Mutating a minibinder against YggL

The target is the 50S ribosome-binding protein YggL from Shewanella.

Target sequence: MKLDKVTTKKRRLRKKLFLGEFQQLGMRIHCQLSCRDLDLVEQLLNDLIDMMHEYKLLICVDAGTDELNALIWPGSSYSSISDTDKQLVLNWLEQRPEVNELNDLGTLDVHHDHF

Starting minibinder: PLRFPYIYGKRREKGDSAEILMEILRQILIVVKDPELRKAIAETMERVPRSDFYMYEDPEDHEEFRELVEVFRRHGYRVVYRDSEEYRRRREEQ

Modelled complex:
């Protein structure tokens, strides 16, 4: 059966390229911050990084005193961000006094989508 | 203002280091807003695909990445781009 052979070759390529069933989705976040200096931003980031470590999440973040932009996805290969993980991250950020406005910008394919 | 492009987690272990570097650069581009830095990231990405990087042990050892980090630092960024254990260790040393 040709289908099994084609599926096997396409599967290995799909896995290498994070396509189809191997797609990995992350969450994108924007926050308004009210930090008076970068030491407070660094304290927030240290705490956020600790939270990521606790829940086995990866993060790429750009933050200043006035705003934070982040992309968060699971540390497990080929896993997508779950609704449970999303709610944990959003709740954690909403409880921070530094966070004035929190925007969930939706999910994206960590490997292929563009902003 | 000072900013932190940071990627937390364990390094990807699969693929050549140029492919991993390209993923890192794309992820940074998703979060960075500064137009001059976005341009520098894009220019770095154009250079990476032209080179054979099989000799590098880590994506962060690429000269192209090191040059980009220096551009960020000249724009007032504190750049942290390793896993959380390295970041926490450096924080404690300061």
């Amino acid at each position: 059966m040709k289908l099994d052979k084609v599926t096997t070759k396409k599967r290995r390529l799909r896995k290498k390229l994070f396509l189809g069933e191997f797609q990995q989705l992350g969450m994108r976040i924007h926050c308004q911050l009210s930090c008076r200096d970068l030491d407070l931003v660094e304290q927030l980031l240290n705490d956020l990084i600790d939270m990521m470590h606790e829940y086995k999440l990866l993060i790429c973040v750009d933050a200043g005193t006035d705003e934070l932009n982040a992309l968060i996805w699971p540390g497990s290969s080929y896993s997508s961000i779950s609704d449970t993980d999303k709610q944990l991250v959003l709740n954690w950020l909403e409880q921070r006094p530094e966070v004035n406005e929190l925007n969930d910008l939706g999910t994206l394919d960590v490997h292929h989508d563009h902003f | 203002p000072l900013r932190f492009p940071y990627i937390y987690g364990k390094r990807r272990e699969k693929g050549d280091s140029a492919e991993i570097l390209m993923e890192i650069l794309r992820q940074i581009l998703i979060v960075v807003k500064d137009p001059e830095l976005r341009k520098a990231i894009a220019e770095t990405m154009e250079r990476v695909p032209r080179s054979d990087f099989y000799m590098y042990e880590d994506p962060e050892d690429h000269e192209e990445f090191r040059e980009l980090v220096e551009v960020f630092r000249r724009h007032g960024y504190r750049v942290v781009y390793r896993d959380s254990e390295e970041y926490r260790r450096r924080r404690e040393e300061q």

All structures and binding effects described here are computer predictions, not measurements.

1. Y6K, in the binder's first strand, is expected to reduce affinity sharply from the starting design, which remains the baseline. Tyr6 lies against target Ile49, Ile59 and Val61, and its backbone hydrogen-bonds to that of Val61. With lysine, no reliable complex is predicted, probably because a charged group is costly to bury among these nonpolar side chains.

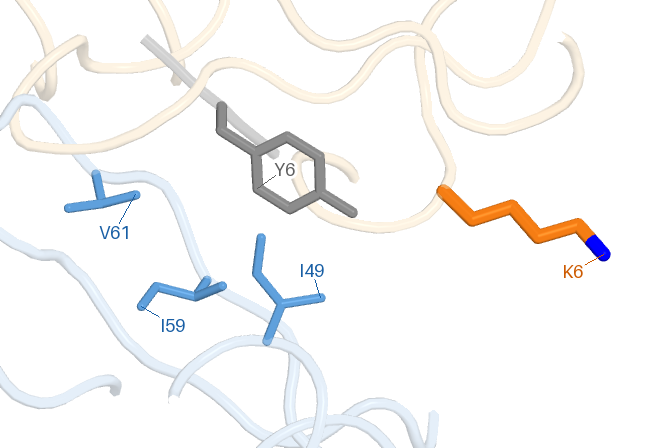
Y6K is overlaid on the baseline pose, with the old side chain gray, the new one orange, and target Ile49, Ile59 and Val61 blue. The close-ups each come from a single predicted structure, whose polar contacts are dashed; the description keeps to bonds found in a majority of the models.

2. Y6A, with L21F in helix 1 and R91K in helix 4, gives a predicted loss and is dropped. Ala6 keeps the backbone bond to target Val61 but gives up the tyrosine's packing. Residue 21 makes no steady target contact in either form, and Lys91 trades packing against target Asn46 for a salt bridge to Asp50. Lost hydrophobic contact at position 6 is a plausible cause, though it is not isolated.

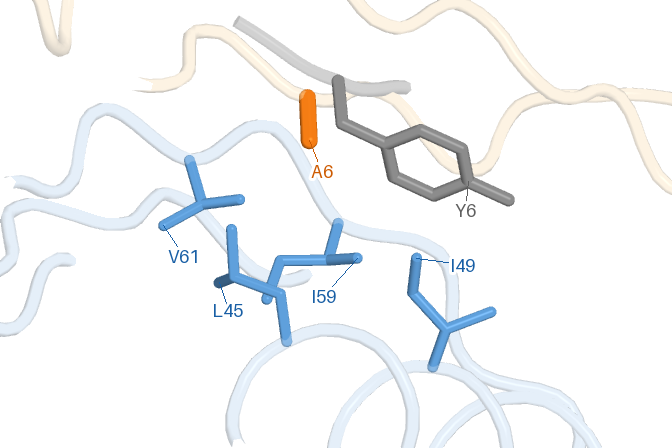
Y6A is shown with target Leu45, Ile49, Ile59 and Val61.

3. With F4L and Y8G, both in strand 1, predicted affinity falls steeply, and the baseline stands. Phe4 covers target Val41, Glu42 and Leu45 and pairs its backbone with Ala63, while Tyr8 both touches and pairs with target Ile59. The variant cannot be placed with confidence. Flexible glycine may loosen the strand, but either mutation could contribute.

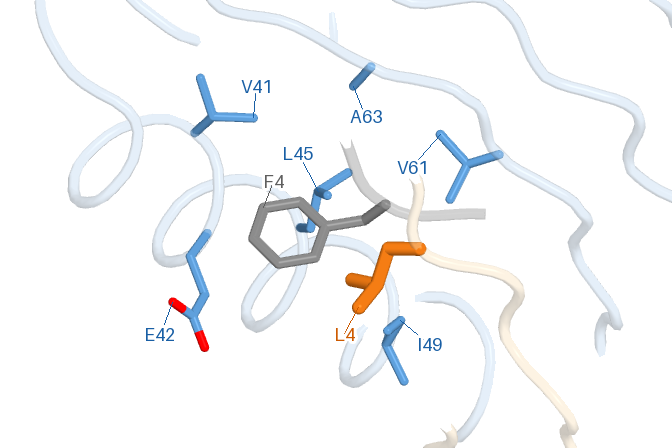
F4L is shown with target Val41, Glu42, Leu45, Ile49, Val61 and Ala63.

4. L2A, Y8H and K33Y together are expected to hurt badly and are discarded. In the baseline, loop residue Leu2 rests on target Leu38, Tyr8 lies on target Ile59, and loop residue Lys33 only grazes target Asp62, Glu67 and Asn69. No dependable binding mode emerges. Smaller side chains at positions 2 and 8 may sacrifice packing, although the effects cannot be separated.

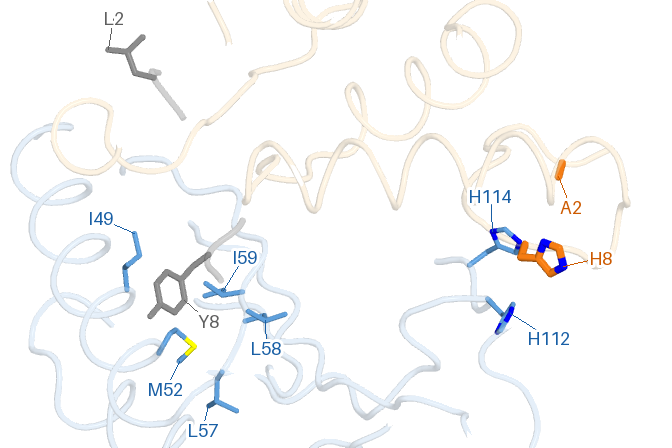
Y8H and L2A are overlaid on the baseline pose near target residues including Ile49, Met52, Leu58 and Ile59.

5. V32I, in the loop after helix 1, and E85I, in helix 4, leave predicted affinity about the same and are not kept. The larger Ile32 packs against target Asp62, which valine hardly reaches, while position 85 loses a marginal contact with target His53. New hydrogen bonds elsewhere, including one from binder Tyr87 to target Asp50, bring no evident net benefit.

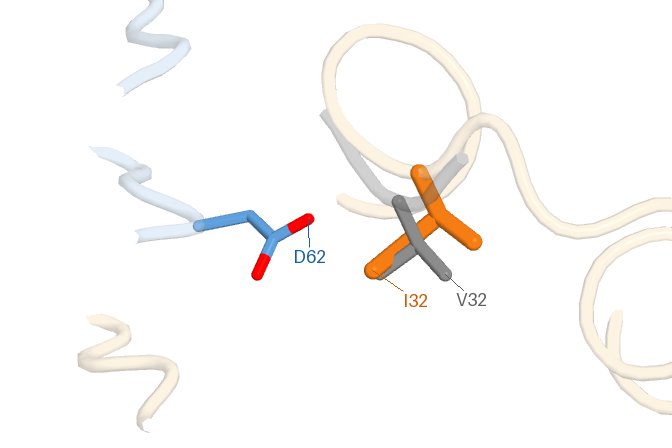
V32I is shown beside target Asp62.

6. S84V, in helix 4, is expected to enhance affinity and enters the baseline. Serine only brushes target His53, whereas valine packs against it, and binder Val31 gains contact with target Leu71. The branched, nonpolar side chain probably offers the histidine ring a better surface than a small hydroxyl does.

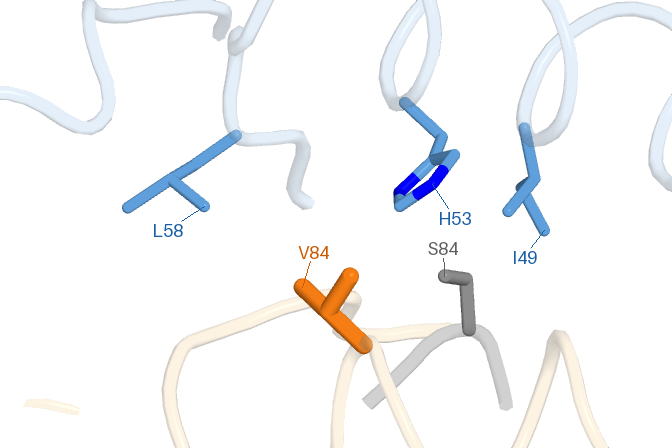
S84V is shown with target Ile49, His53 and Leu58.

7. P1K, G9W and V31M produce a large predicted loss and are set aside. Terminal Pro1 and strand residue Gly9 scarcely meet the target, but Val31, in helix 1, nestles among target Cys60, Asp62, Asn69, Ala70 and Leu71. The variant has no trustworthy pose. Methionine may be too long for that site, or tryptophan too bulky near target Leu58.

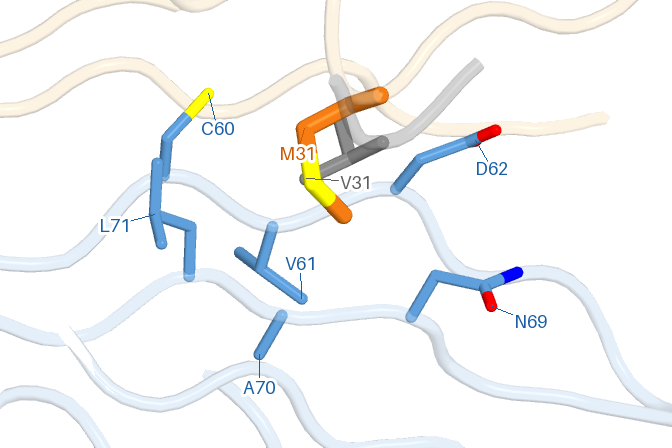
V31M is shown with target Cys60, Val61, Asp62, Asn69, Ala70 and Leu71.

8. Y87M, in helix 4, is expected to hurt, so tyrosine stays. Tyr87 hydrogen-bonds to target Asn46 and leans on Ile49, while methionine holds no steady contact. A rigid aromatic ring seems to reach this target helix more effectively than a flexible chain.

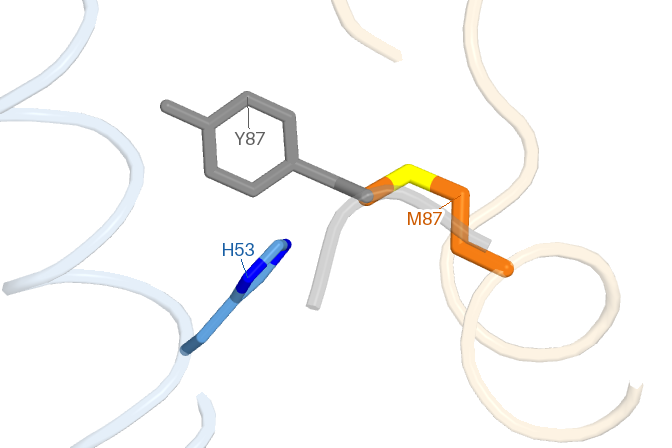
Y87M is shown near target His53, with the baseline binder overlaid on the variant's pose.

9. With E23R in helix 1, R38S in helix 2 and R91K, predicted affinity falls far below the baseline, which is retained. Glu23 lightly touches target Phe18 and His111, Arg38 grazes target Phe115, and Arg91 now forms a salt bridge with target Asp50. The variant yields no convincing complex. Since lysine keeps the charge at position 91 and the other contacts are marginal, they do not explain the loss.

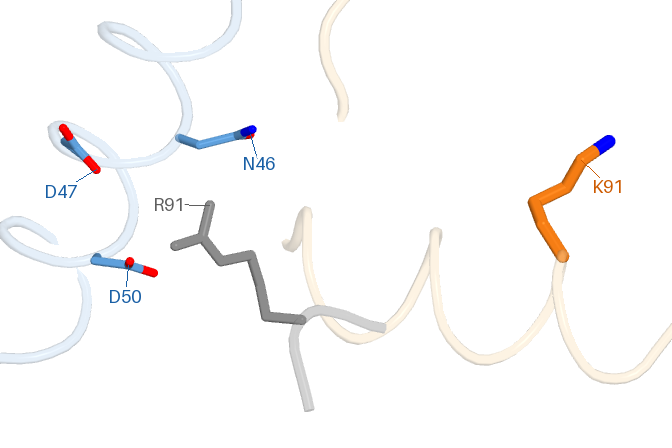
R91K is overlaid on the baseline pose beside target Asn46, Asp47 and Asp50.

10. Q27I and V31G, a turn apart in helix 1, are expected to reduce affinity greatly and are rejected. Gln27 lies across target Cys60, Leu71 and Trp73, next to the site that binder Val31 fills. No reliable pose survives. Glycine would empty that site and could weaken the helix, but Ile27 may share the blame.

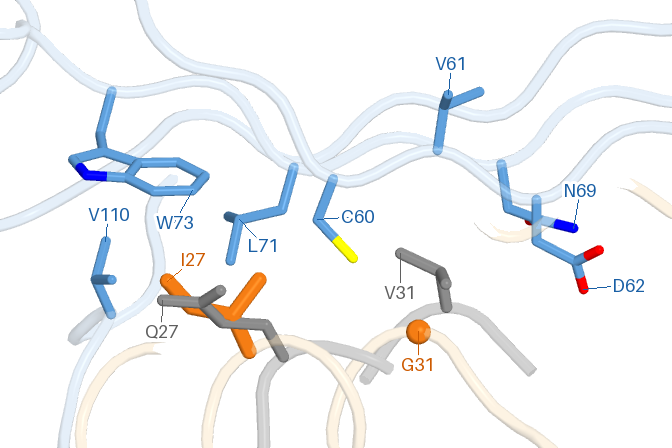
V31G and Q27I are shown with target residues including Cys60, Asp62, Asn69, Leu71 and Trp73.

11. V32A, K33R and R91K give a steep predicted loss, leaving the baseline unchanged. Val32 skims target Asp62, Lys33 now forms a salt bridge with target Glu67 and touches Asn69, and Arg91 pairs with target Asp50. The variant's placement is uncertain. Both charges are conserved and Val32 makes little contact, so the interface offers no clear explanation.

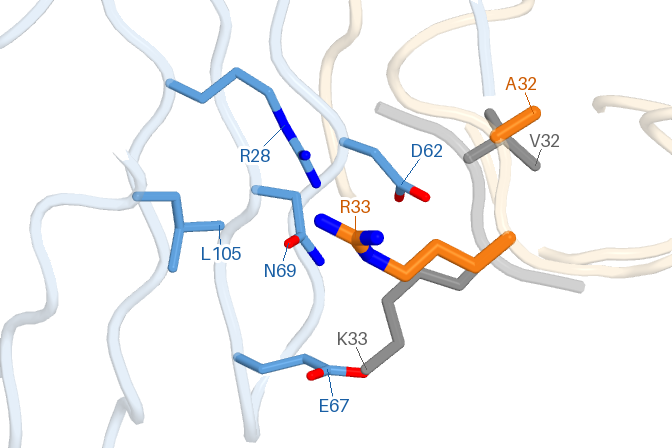
K33R and V32A are overlaid on the baseline pose with target Arg28, Asp62, Glu67, Asn69 and Leu105.

12. F4V is expected to make little difference and is not adopted. Valine preserves both the packing against target Leu45 and the backbone bond to Ala63, so an aromatic ring appears unnecessary here. This shifts suspicion in trial 3 toward Y8G, although F4L is not tested alone.

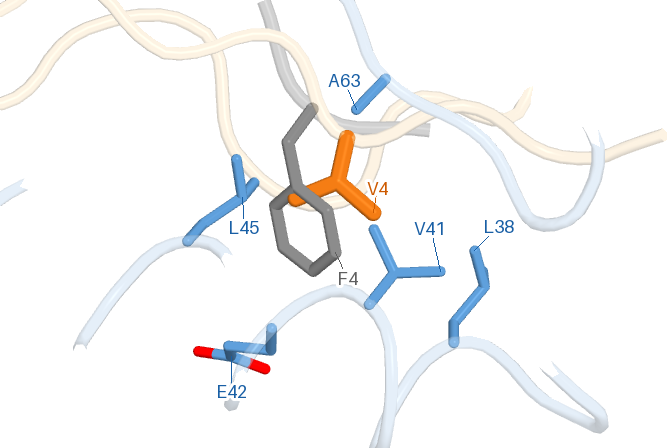
F4V is shown with target Leu38, Val41, Glu42, Leu45 and Ala63.

13. With Y6L in strand 1 and I30H in helix 1, predicted affinity rises, and both join the baseline. Leu6 only grazes target Cys60, Val61 and Asp62, and the backbone bond to Val61 passes to binder Ile7. Binder His30 keeps isoleucine's contacts with target Leu71, Leu108 and Phe115, adds Asp113, and hydrogen-bonds through its backbone to target Arg28. A polar ring may suit this mixed nonpolar and charged patch, but neither mutation can be credited alone.

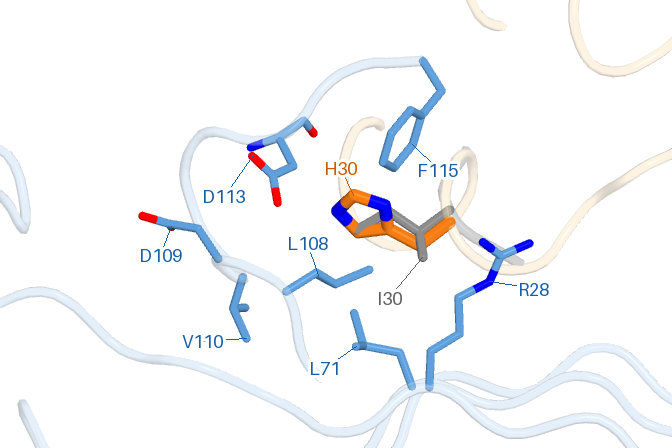
I30H is shown with target residues including Arg28, Leu71, Leu108, Asp113 and Phe115.

14. L2M, P5L and S17A bring a predicted gain and are carried forward. Met2 touches target Leu38 less than leucine does, position 5 in strand 1 stays marginal, and position 17 in helix 1 still has no steady contact. Nearby, Leu6 settles onto target Ile49 and Val61, and binder Arg3 onto target Ala63. Removing proline may let the strand sit better, though the combined change cannot establish this.

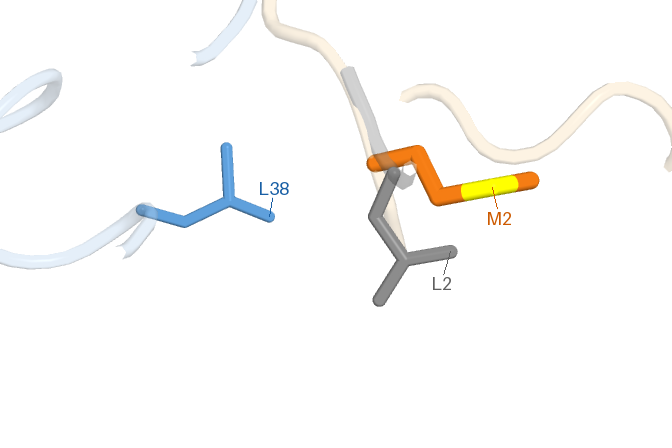
L2M is shown beside target Leu38.

15. R11V, Q27K and K33E leave predicted affinity roughly level, and the baseline holds. Loop position 11 has no steady contact before or after. Lys27 reproduces glutamine's packing against target Cys60, Leu71 and Trp73, probably through its methylene groups. Glu33 replaces the salt bridge to target Glu67 with neighboring like charges, suggesting that the bridge is dispensable or its loss is offset.

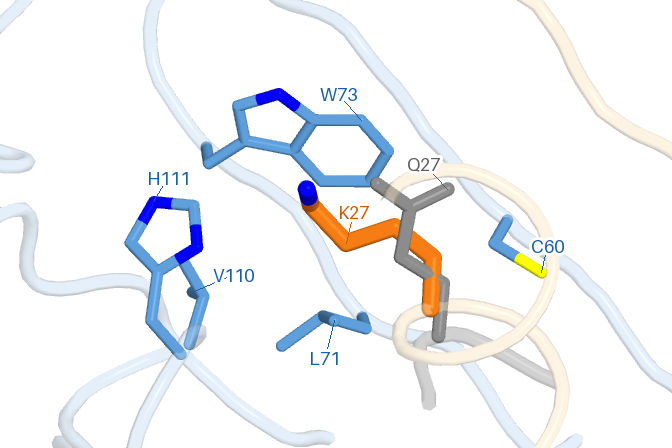
Q27K is shown with target Cys60, Leu71, Trp73, Val110 and His111.

16. R91K and E93A, both in helix 4, are predicted to be about neutral and are not retained. Lys91 maintains the salt bridge to target Asp50 without arginine's packing against His53, and neither residue at position 93 steadily engages the target. Lysine thus looks tolerable here, which points toward the accompanying mutations in trials 2, 9 and 11, although those baselines differ.

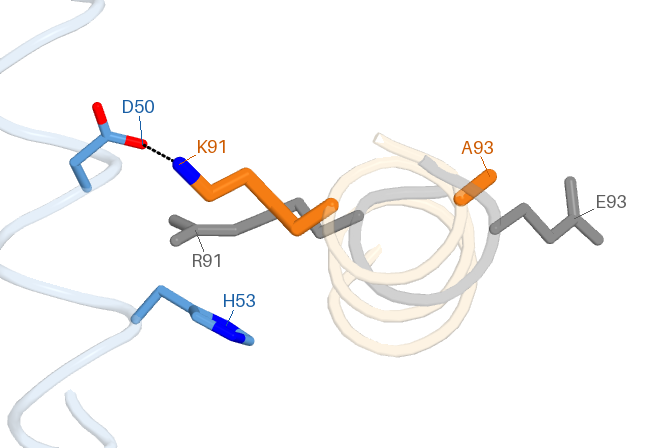
R91K and E93A are shown with target Asp50 and His53.

17. The loop mutations R12H and K33R cause no appreciable change in predicted affinity and are left out. His12 loses arginine's faint contact with target Phe18. Arg33 stays near target Glu67 but no longer forms the salt bridge. As in trial 15, that bridge seems to contribute little.

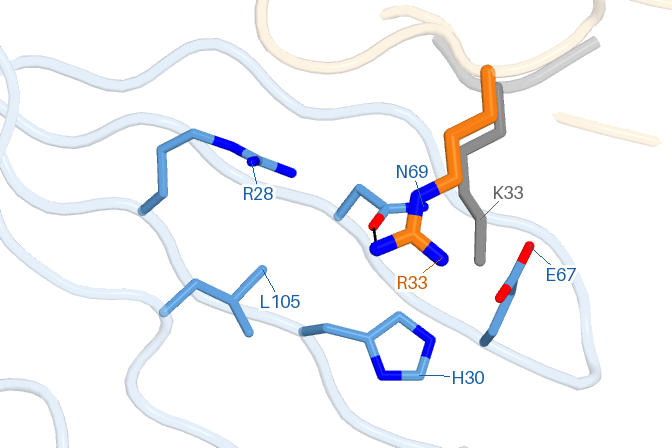
K33R is shown with target Arg28, His30, Glu67, Asn69 and Leu105.

18. Y87F is expected neither to help nor to hurt, and the baseline keeps tyrosine. Phenylalanine preserves packing against target Ile49 and His53 but lacks the hydrogen bond that tyrosine now makes to Asp50. Taken with Y87M, this suggests that the ring matters more than its hydroxyl.

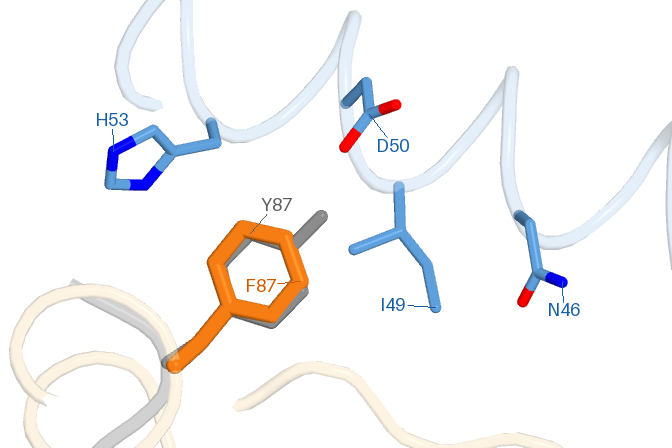
Y87F is shown with target Asn46, Ile49, Asp50 and His53.

19. L5Q in strand 1 and I28Y in helix 1 give a large predicted loss and are discarded. Gln5, like leucine, hardly meets the target, while Tyr28 turns a glancing contact with target Cys60 into packing. However, binder Tyr8 loses its packing against target Ile49 and Met52 and its hydrogen bond to His53. The bulkier residue 28 or the polar residue 5 may shift the strand, outweighing the added contact.

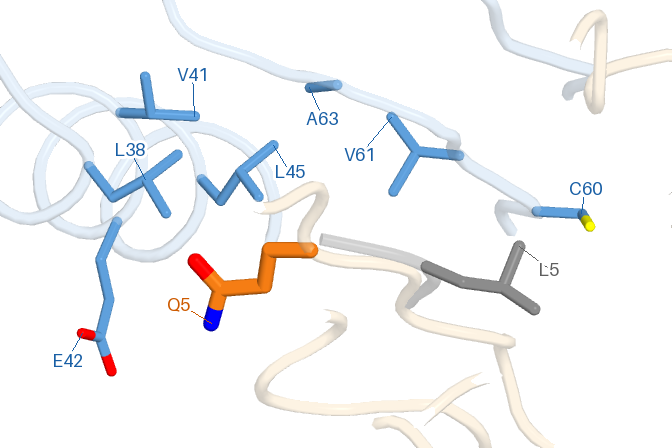
L5Q is shown with target residues including Leu45, Cys60, Val61 and Ala63.

The best design is the baseline from trial 14, carrying L2M, P5L, Y6L, S17A, I30H and S84V. Its predicted binding is far better than the starting design's, and its interface is modelled with confidence.

Final sequence: PMRFLLIYGKRREKGDAAEILMEILRQILHVVKDPELRKAIAETMERVPRSDFYMYEDPEDHEEFRELVEVFRRHGYRVVYRDVEEYRRRREEQ

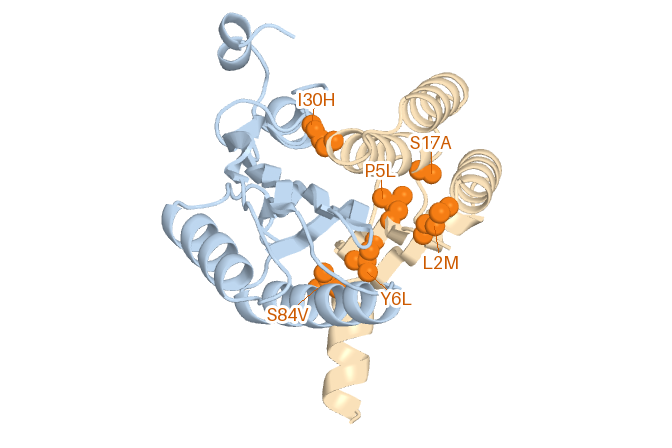
The final complex shows the target in pale blue, the binder in pale orange, and side chains that differ from the start as orange spheres.

Against YggL, the predictions favor a binder strand whose positions 4, 6 and 8 pair with the backbone of target Ala63, Val61 and Ile59 while covering the nonpolar surface around Leu45 and Ile49. Position 4 accepts phenylalanine or valine, position 6 suits a sizeable hydrophobic residue such as leucine, and position 8 is best left as tyrosine.

In binder helix 1, they favor glutamine or lysine at 27 against target Trp73, and compact valine at 31 between target Cys60 and Leu71. Histidine at 30 is favored in combination with Leu6. Helix 4 does best with valine at 84 and an aromatic ring at 87 near target His53, and either arginine or lysine at 91 can pair with target Asp50.

The predictions argue most directly against lysine at 6 and methionine at 87. Combined mutations also warn against alanine at 6, glycine or histidine at 8, glycine or methionine at 31, and glutamine at 5 together with tyrosine at 28. Overall, they favor preserving strand pairing and close packing over polar extras such as the Lys33 salt bridge or the Tyr87 hydroxyl.